# Mutating a minibinder against a lactoylglutathione lyase family protein

Target, a lactoylglutathione lyase family protein from Actinomycetes: MTLSLANVTIDCTDPRELAGFWTQALGWTVAFDFDGEFVMLSSPGTGSGNGTSLSLQRVTEPRSGKNRVHMDFAADDRVAEVRRLVGLGATELAGHKGPGLTWTVLADPEGNEFCVAQHD

Starting binder, 94 residues: GTLRYVKSKKYAGLTIEELEKRIEKYQKKALAAIDKGELSKVTDDEVEANILLVQQKFANVLKRNGHPDPIAMRNLKNAVYVYNEYEAYLESLQ

Predicted starting complex, target first:
């Protein structure tokens, strides 16, 4: 028996604005909006809540230092997705290439870093 | 659909523990009804109560802890699921 990932919470200054980026980035929807203090995003068509959610929680302290968590996303066309994500408000930080894989490091509008990877 | 926070004082006097007990009762009934195809046995008032109870508990947990806990997240996901299934059920009656 192993763990399953139920939810990831990102602390941020403006959950509703950050939700605008991530819903468009992932093609997900806002499932729950608690007065802009906590916003839960989920993939369309997930059933009894057994899919993974991405939640955004307002915090008062500013972000400092390096992210302790880093999400990786797969893309069929990395270059096209990076261009699209930059148009949505992401910042492109770096490009990398390894065995059978090319990936780009980006930051979301709140500065949280994530990767978009394409399998060769 | 989106389940949005609705400001209400209806359950504001209940403790987290009292809220949990009521949520578990409503969610157990609603989830069983979905599983058995028996949403005709669930009422508008019961779905509304579940939403208001979960929202109140979520608010209280956030205030106490500064973040939700796994049970609050499960309550929330179940409330969203029940809400969406009940809306679909009502639409099927038209």
């Amino acid at each position: 028996m192993t763990l399953s990932l139920a939810n990831v919470t990102i602390d941020c200054t403006d959950p509703r604005e950050l939700a605008g980026f991530w819903t468009q980035a992932l093609g997900w929807t806002v499932a729950f909006d608690f007065d802009g203090e906590f916003v839960m995003l989920s993939s369309p068509g997930t059933g009894s809540g057994n899919g993974t959610s991405l939640s955004l929680q307002r915090v008062t302290e500013p972000r400092s230092g390096k992210n302790r968590v880093h999400m990786d996303f797969a893309a069929d066309d990395r270059v096209a997705e990076v261009r699209r994500l930059v148009g949505l408000g992401a910042t492109e930080l770096a490009g990398h290439k390894g065995p059978g894989l090319t990936w780009t490091v980006l930051a979301d509008p709140e500065g949280n870093e994530f990767c978009v990877a394409q399998h060769d | 659909g989106t389940l949005r926070y609705v400001k209400s004082k209806k359950y504001a006097g209940l403790t987290i523990e009292e809220l949990e007990k009521r949520i578990e009762k409503y969610q157990k009934k609603a989830l069983a009804a979905i599983d058995k195809g028996e949403l005709s046995k669930v009422t508008d008032d019961e779905v509304e109560a579940n939403i208001l109870l979960v929202q109140q508990k979520f608010a209280n947990v956030l205030k106490r802890n500064g973040h939700p806990d796994p049970i609050a997240m499960r309550n929330l996901k179940n409330a969203v699921y029940v809400y969406n299934e009940y809306e679909a059920y009502l639409e099927s009656l038209q």

The target site comprised strands bearing V30 through F34, F38, M40, N7, S53 and Q57, with loops around A6 and G47 through G51. The binder's N-terminal segment paired with the backbone of target A31 and D33, while its second and third helices covered the neighboring hydrophobic side chains.

All structures and binding outcomes here were computed, not measured. Each candidate was built on and compared with the baseline, the best design up to that point. Mutations always refer to the binder.

## 1. L76V/K77G

In binder helix 3, L76 lay against target F32 and M40. K77 touched target M40 and hydrogen-bonded to S53 and the backbones of A6 and G51.

Predicted binding stayed put, and so did the baseline. V76 kept the leucine's partners, but G77 made no lasting contact, and binder M73 left target N7. The contacts did not explain this tolerance.

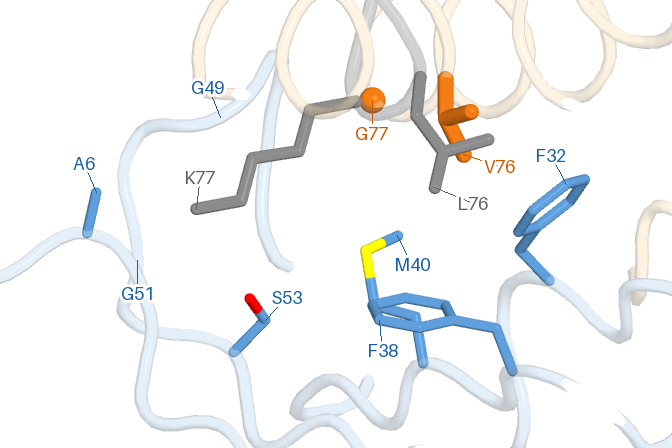
L76V/K77G near target A6, F32, M40, G51 and S53, with old side chains gray, new ones orange and target residues blue. The close-ups each come from a single predicted structure, whose polar contacts are dashed; only those that persist from model to model count as bonds in the text.

## 2. R4E/A59V

Binder R4, in the N-terminal segment, formed a salt bridge with target D33. A59, in helix 2, touched target F34.

The computed outcome was a wash, and neither mutation was kept. E4 only grazed target D33. V59 still met target F34, though binder F58 no longer did. The salt bridge appeared dispensable.

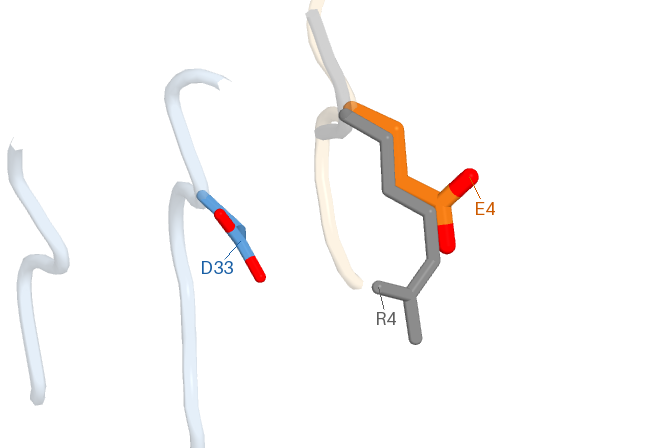
R4E beside target D33.

## 3. R4E/Q55N

The reversal of R4's charge opposite target D33 was now paired with shortening binder Q55, which rested on target F32 from helix 2.

Modelled affinity probably stayed level, leaving the baseline in place. E4 and N55 only brushed the target, suggesting that neither original contact contributed much.

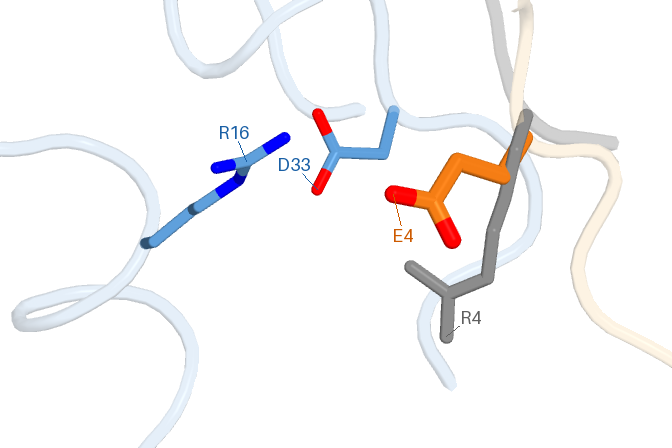
R4E with target R16 and D33.

## 4. L3I/Y5E

Binder L3 paired with the backbone of target A31 and D33 and touched F32. Y5 paired with target D33 and touched F34.

Predicted recognition was intact, and the baseline stood. E5 came near the like charge of target D35, and binder F58 lost target F34. The backbone hydrogen bonds survived, however, which may explain the tolerance.

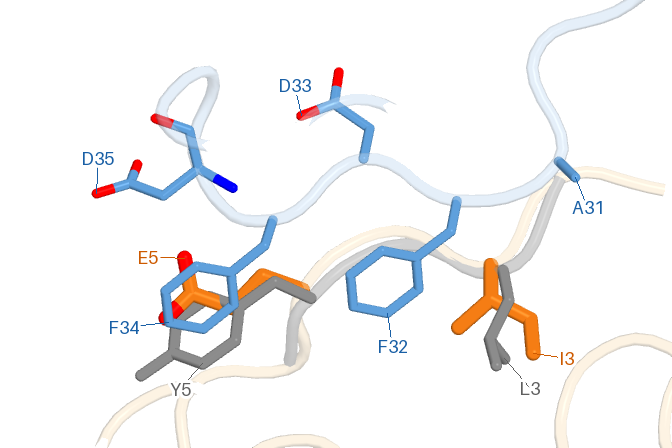
L3I/Y5E along target A31 through D35.

## 5. T2Y/A59W

Binder T2 touched target V30 and hydrogen-bonded to its backbone, while A59 met target F34.

Computed binding held steady, and the pair was set aside. Y2 traded the hydrogen bond for contact with target A31, and W59 stayed on target F34. Binder R4 lost its salt bridge, and F58 lost target F32 and F34. The larger rings may have compensated.

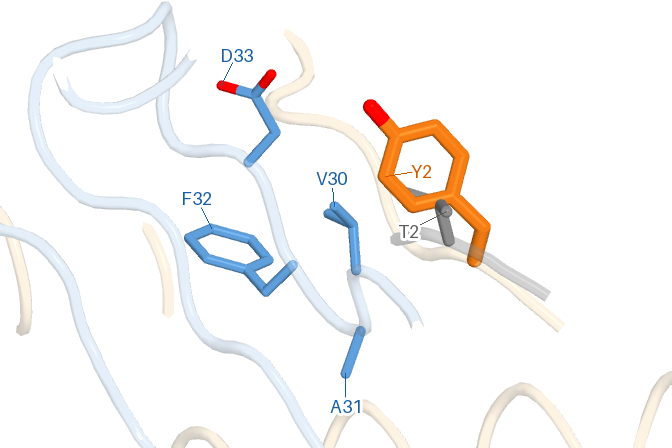
T2Y near target V30 through D33.

## 6. L3A/L76I

Binder L3 paired with the target strand and shared target F32 with L76, which also touched target M40.

The predicted result was neither gain nor loss, so the baseline remained. A3 retained only the backbone bond to target A31, while I76 kept both leucine contacts. A large side chain seemed unnecessary at binder position 3.

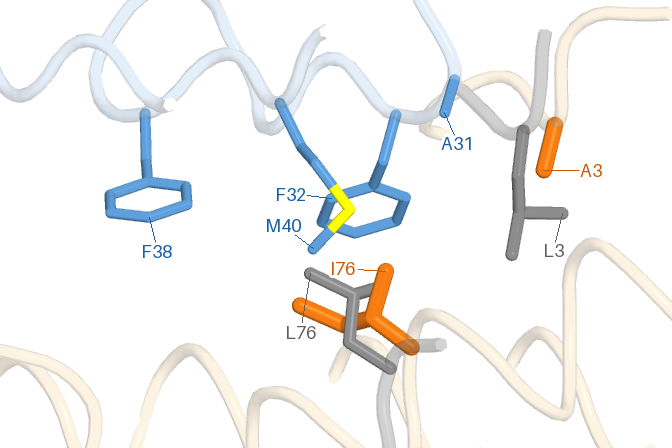
L3A/L76I near target A31, F32, F38 and M40.

## 7. E24D/A30I

Binder E24 and A30, both in helix 1, had no persistent contact with the target.

Predicted affinity probably matched the baseline, and the mutations were dropped. Neither replacement engaged the target, the likely reason for the lack of effect.

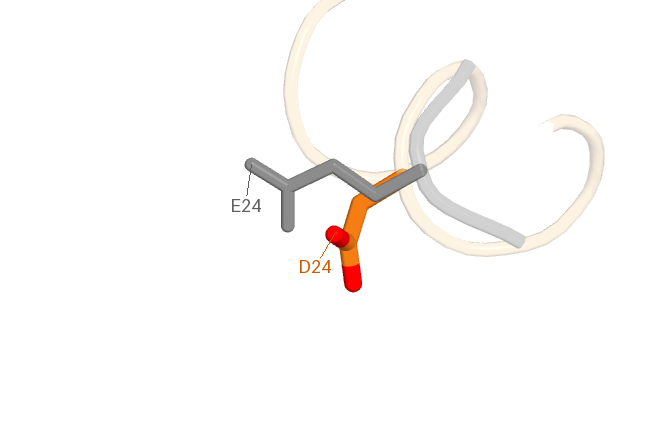
E24D, with no target residue near enough to draw.

## 8. L62M/H67R

Binder L62, in helix 2, rested on target F34. H67, in the following loop, skimmed target Q57.

Modelled recognition was better, and this candidate became the baseline. The new residues had the same partners as the old. Flexible methionine may have fitted the aromatic ring better, but the contacts neither explained the gain nor singled out one mutation.

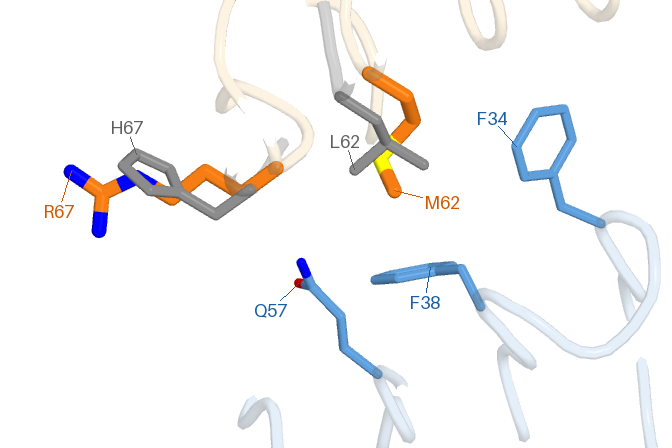
L62M/H67R near target F34, F38 and Q57.

## 9. L3V/M62W

In this baseline, binder L3 held the backbone of target A31 and D33, and M62 touched target F34.

Predicted binding did not shift, and the baseline was retained. V3 kept the pairing and met target F32. W62 spread over target F34, E37, F38 and Q57, but binder G66 lost its backbone hydrogen bond to Q57, possibly offsetting the broader contact.

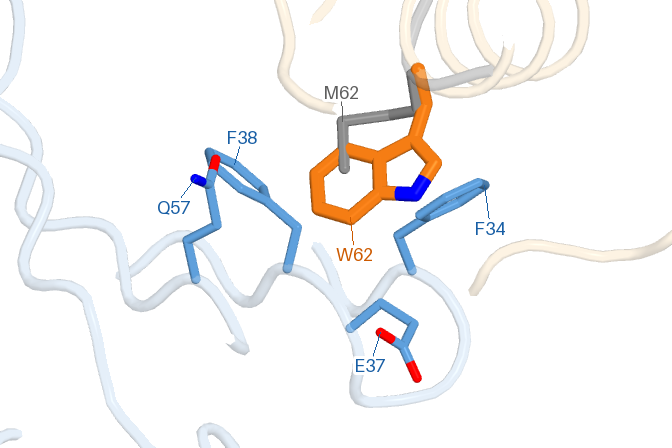
M62W with target F34, E37, F38 and Q57.

## 10. R4Y/R74Q

Binder R4 was salt-bridged to target D33. R74, in helix 3, had no regular partner on the target.

The computed outcome was a gain, and both mutations were carried forward. Y4 lay against target D33, Q74 hydrogen-bonded to the backbone of target G49, and binder Q55 regained target F32. Glutamine's amide suits exposed loop backbone, though its contribution could not be separated from the tyrosine's.

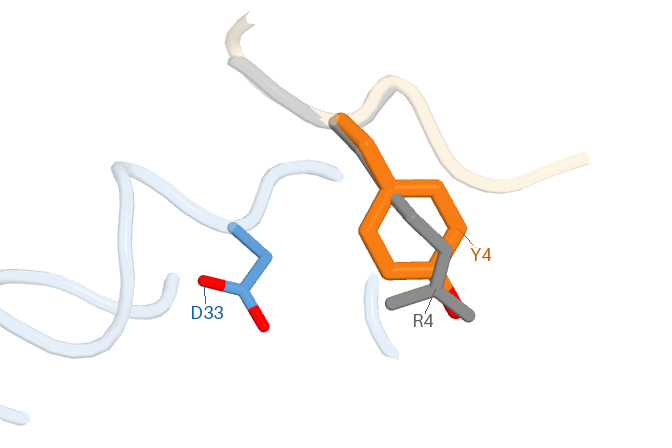
R4Y beside target D33.

## 11. Q55E/K77E

Binder Q55 touched target F32. K77 lay along target M40 and G49 and hydrogen-bonded to A6, G51 and S53.

Modelled affinity probably sank below the baseline, and the pair was discarded. E55 kept its contact. E77 retained only target M40 and S53, and binder Q74 lost its hydrogen bond. Glutamate cannot donate to backbone carbonyls, a plausible cost, although the earlier baseline without Q74 had tolerated glycine here.

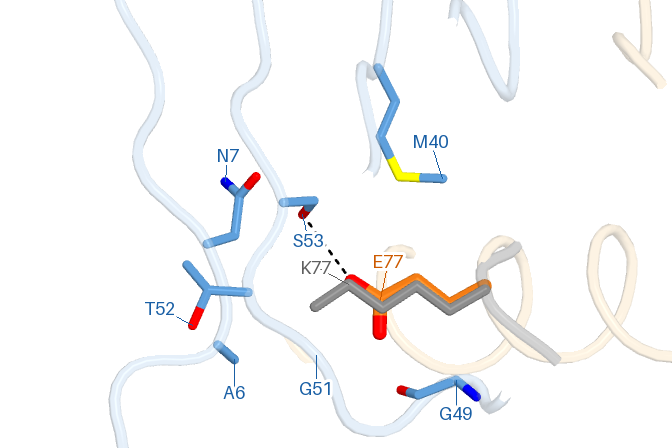
K77E near target A6, M40, G49, G51 and S53.

## 12. G1S/L76I

Binder G1 made glancing contact with target V30 and A31, and L76 sat against target F32 and M40.

Predicted recognition improved, making this the new baseline. Both positions kept their partners, so the contacts offered no explanation. L76I had been neutral alongside L3A on the starting design, and neither mutation could be credited alone.

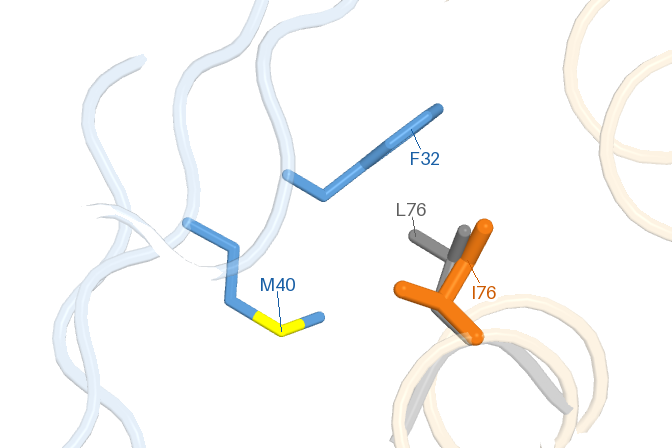
L76I against target F32 and M40.

## 13. F58R/M73S

Binder F58, in helix 2, nestled among target F32, F34 and F38. M73, in helix 3, covered target N7, F38 and M40.

Computed binding went down sharply, and the baseline stood. R58 hydrogen-bonded to target Q57 but left F32, and S73 scarcely reached the target. Binder Y5, A59 and M62 lost aromatic contacts, while P68 and I76 gained target Q57 and F38, respectively. Placing polar residues on this hydrophobic patch probably disrupted its fit.

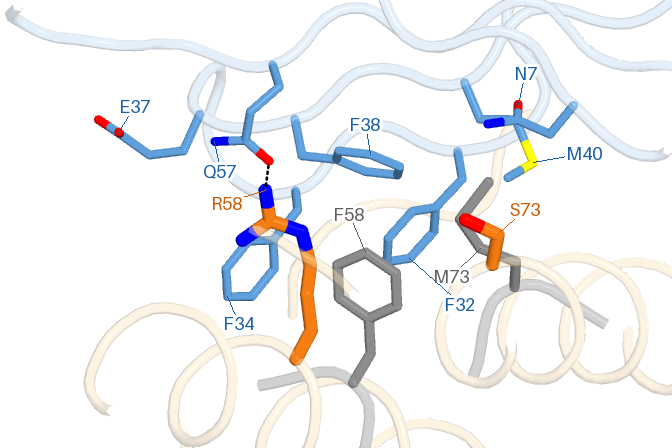
F58R/M73S with target N7, F32, F34, F38, M40 and Q57.

## 14. Q55L/F58Q

Binder Q55 now only brushed target F32, whereas F58 contacted target F32, F34 and F38.

The predicted outcome was a large loss, and neither mutation was kept. L55 settled on target F32, and binder K77 lay closer against target S53. However, Q58 retained only target F32, and binder G66 lost its hydrogen bond. A polar amide was probably a poor substitute for a ring among aromatics.

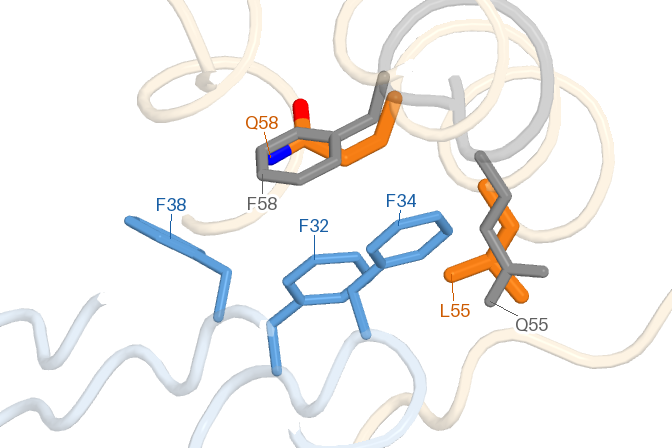
Q55L/F58Q near target F32, F34 and F38.

## 15. L3K/Y81W

Binder L3 paired with target A31 and D33 and touched F32. Y81, in helix 3, leaned on target G47 and S48.

Computed affinity probably fell below the baseline, which was retained. W81 kept its loop contacts, but K3 held only the backbone of target D33. Binder T2 left target V30, and G66 lost its hydrogen bond. Since nonpolar replacements at position 3 had been tolerated, lysine's charge may have loosened this segment, though W81 could also have contributed.

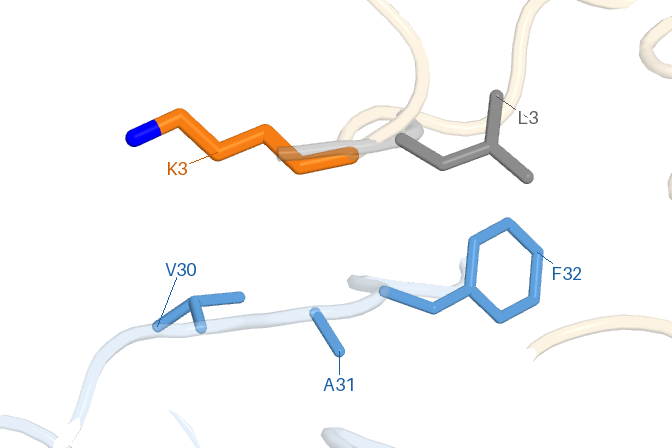
L3K beside target V30, A31 and F32.

## 16. L3M/A59H

Binder L3 lay along the target strand beside F32, and A59 touched target F34.

Modelled recognition was preserved, and the baseline did not change. M3 kept the backbone pairing and side-chain contact, while H59 still met target F34. Both positions apparently had room for varied shapes.

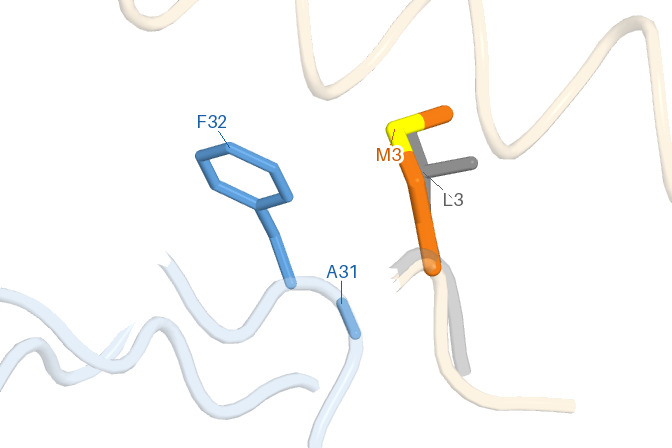
L3M beside target A31 and F32.

## 17. A59L/K77L

Binder A59 touched target F34, while K77 linked target A6, G51 and S53 and lay along M40 and G49.

Predicted binding went down, and the candidate was dropped. L59 kept its partner, but L77 held only target M40. Binder G66 and Q74 lost their hydrogen bonds, although N78 gained one to target S48. Given position 59's tolerance, removing the lysine's amino group was the likelier cause on this baseline.

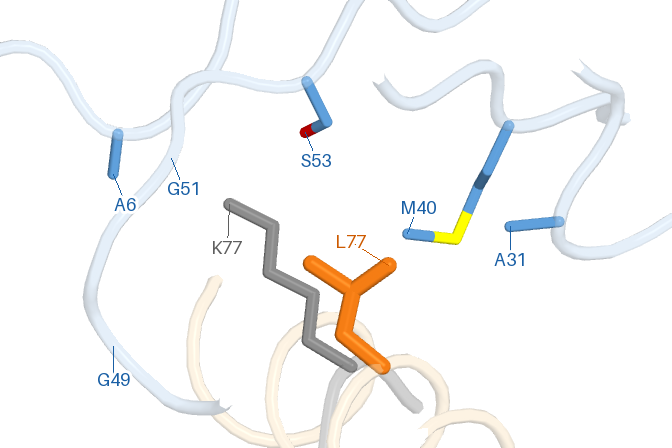
K77L near target A6, M40, G49, G51 and S53.

## 18. P68T/K77S

Binder P68, in the loop before helix 3, rested on target F38. K77 hydrogen-bonded to target A6, G51 and S53.

The modelled outcome was a loss, so the baseline remained. T68 kept its contact, but S77 only grazed target M40 and G49, and binder G66 lost its hydrogen bond. Serine was probably too short to replace lysine here, though removing proline may also have loosened the loop.

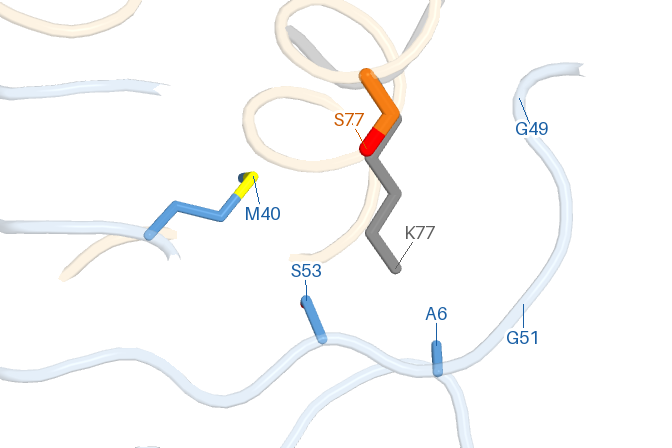
K77S near target A6, M40, G49, G51 and S53.

## 19. F58W/A59L

Binder F58 sat among target F32, F34 and F38, with neighboring A59 on target F34.

Predicted affinity probably sank far below the baseline, and the pair was rejected. L59 kept its partner, but W58 lost target F32. Binder Y5 also left target F32, M62 left target F34, and G66 lost its hydrogen bond. Tryptophan may have fitted poorly, particularly beside a larger neighbor.

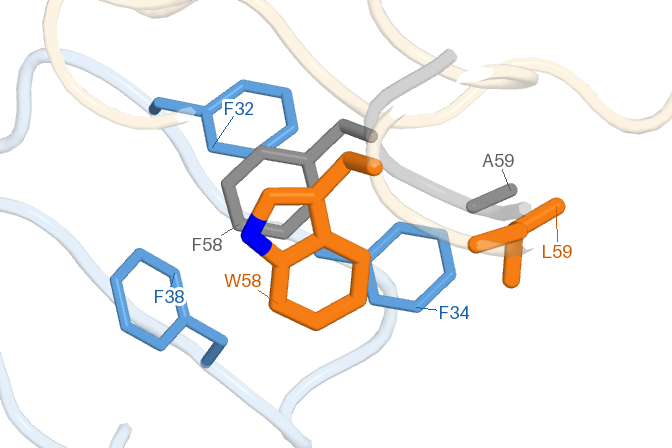
F58W/A59L against target F32, F34 and F38.

## The resulting design

Candidate 12 was the best overall, carrying G1S/R4Y/L62M/H67R/R74Q/L76I. It had a confidently modelled interface and was predicted to bind far better than the starting design.

Final binder: STLYYVKSKKYAGLTIEELEKRIEKYQKKALAAIDKGELSKVTDDEVEANILLVQQKFANVMKRNGRPDPIAMQNIKNAVYVYNEYEAYLESLQ

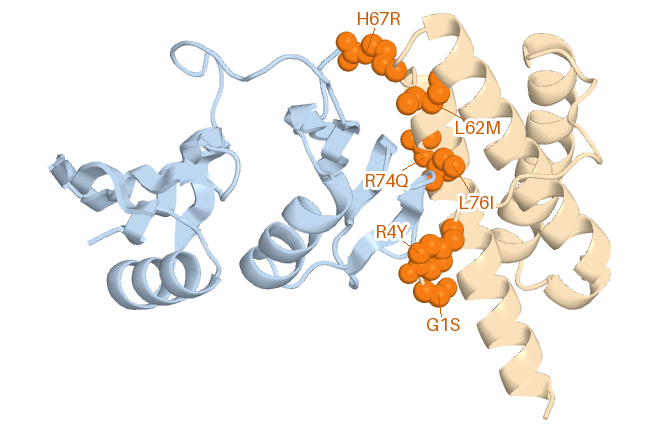
The final complex, with the target pale blue, the binder pale orange and side chains that differ from the start shown as orange spheres.

## What this target wants from a binder

The predictions favored hydrophobic coverage of target F32, F34, F38 and M40, provided by binder F58, M62, P68, M73 and I76. Phenylalanine looked best at position 58: every candidate with arginine, glutamine or tryptophan there fared far worse, although each carried a second mutation. Position 59 was permissive, accepting valine, histidine or tryptophan.

Along target V30 through D33, the models favored backbone pairing by binder residues 2 to 5, with a nonpolar side chain rather than lysine at position 3. A salt bridge to target D33 appeared unnecessary.

At the target's loops, they favored hydrogen-bond donors that could reach the backbone, with binder Q74 meeting target G49 and K77 meeting target A6 and G51, while binder Y81 covered target G47 and S48. Although glycine at position 77 was tolerated on the starting design, the later predictions argued against replacing that lysine with an acidic, nonpolar or short side chain.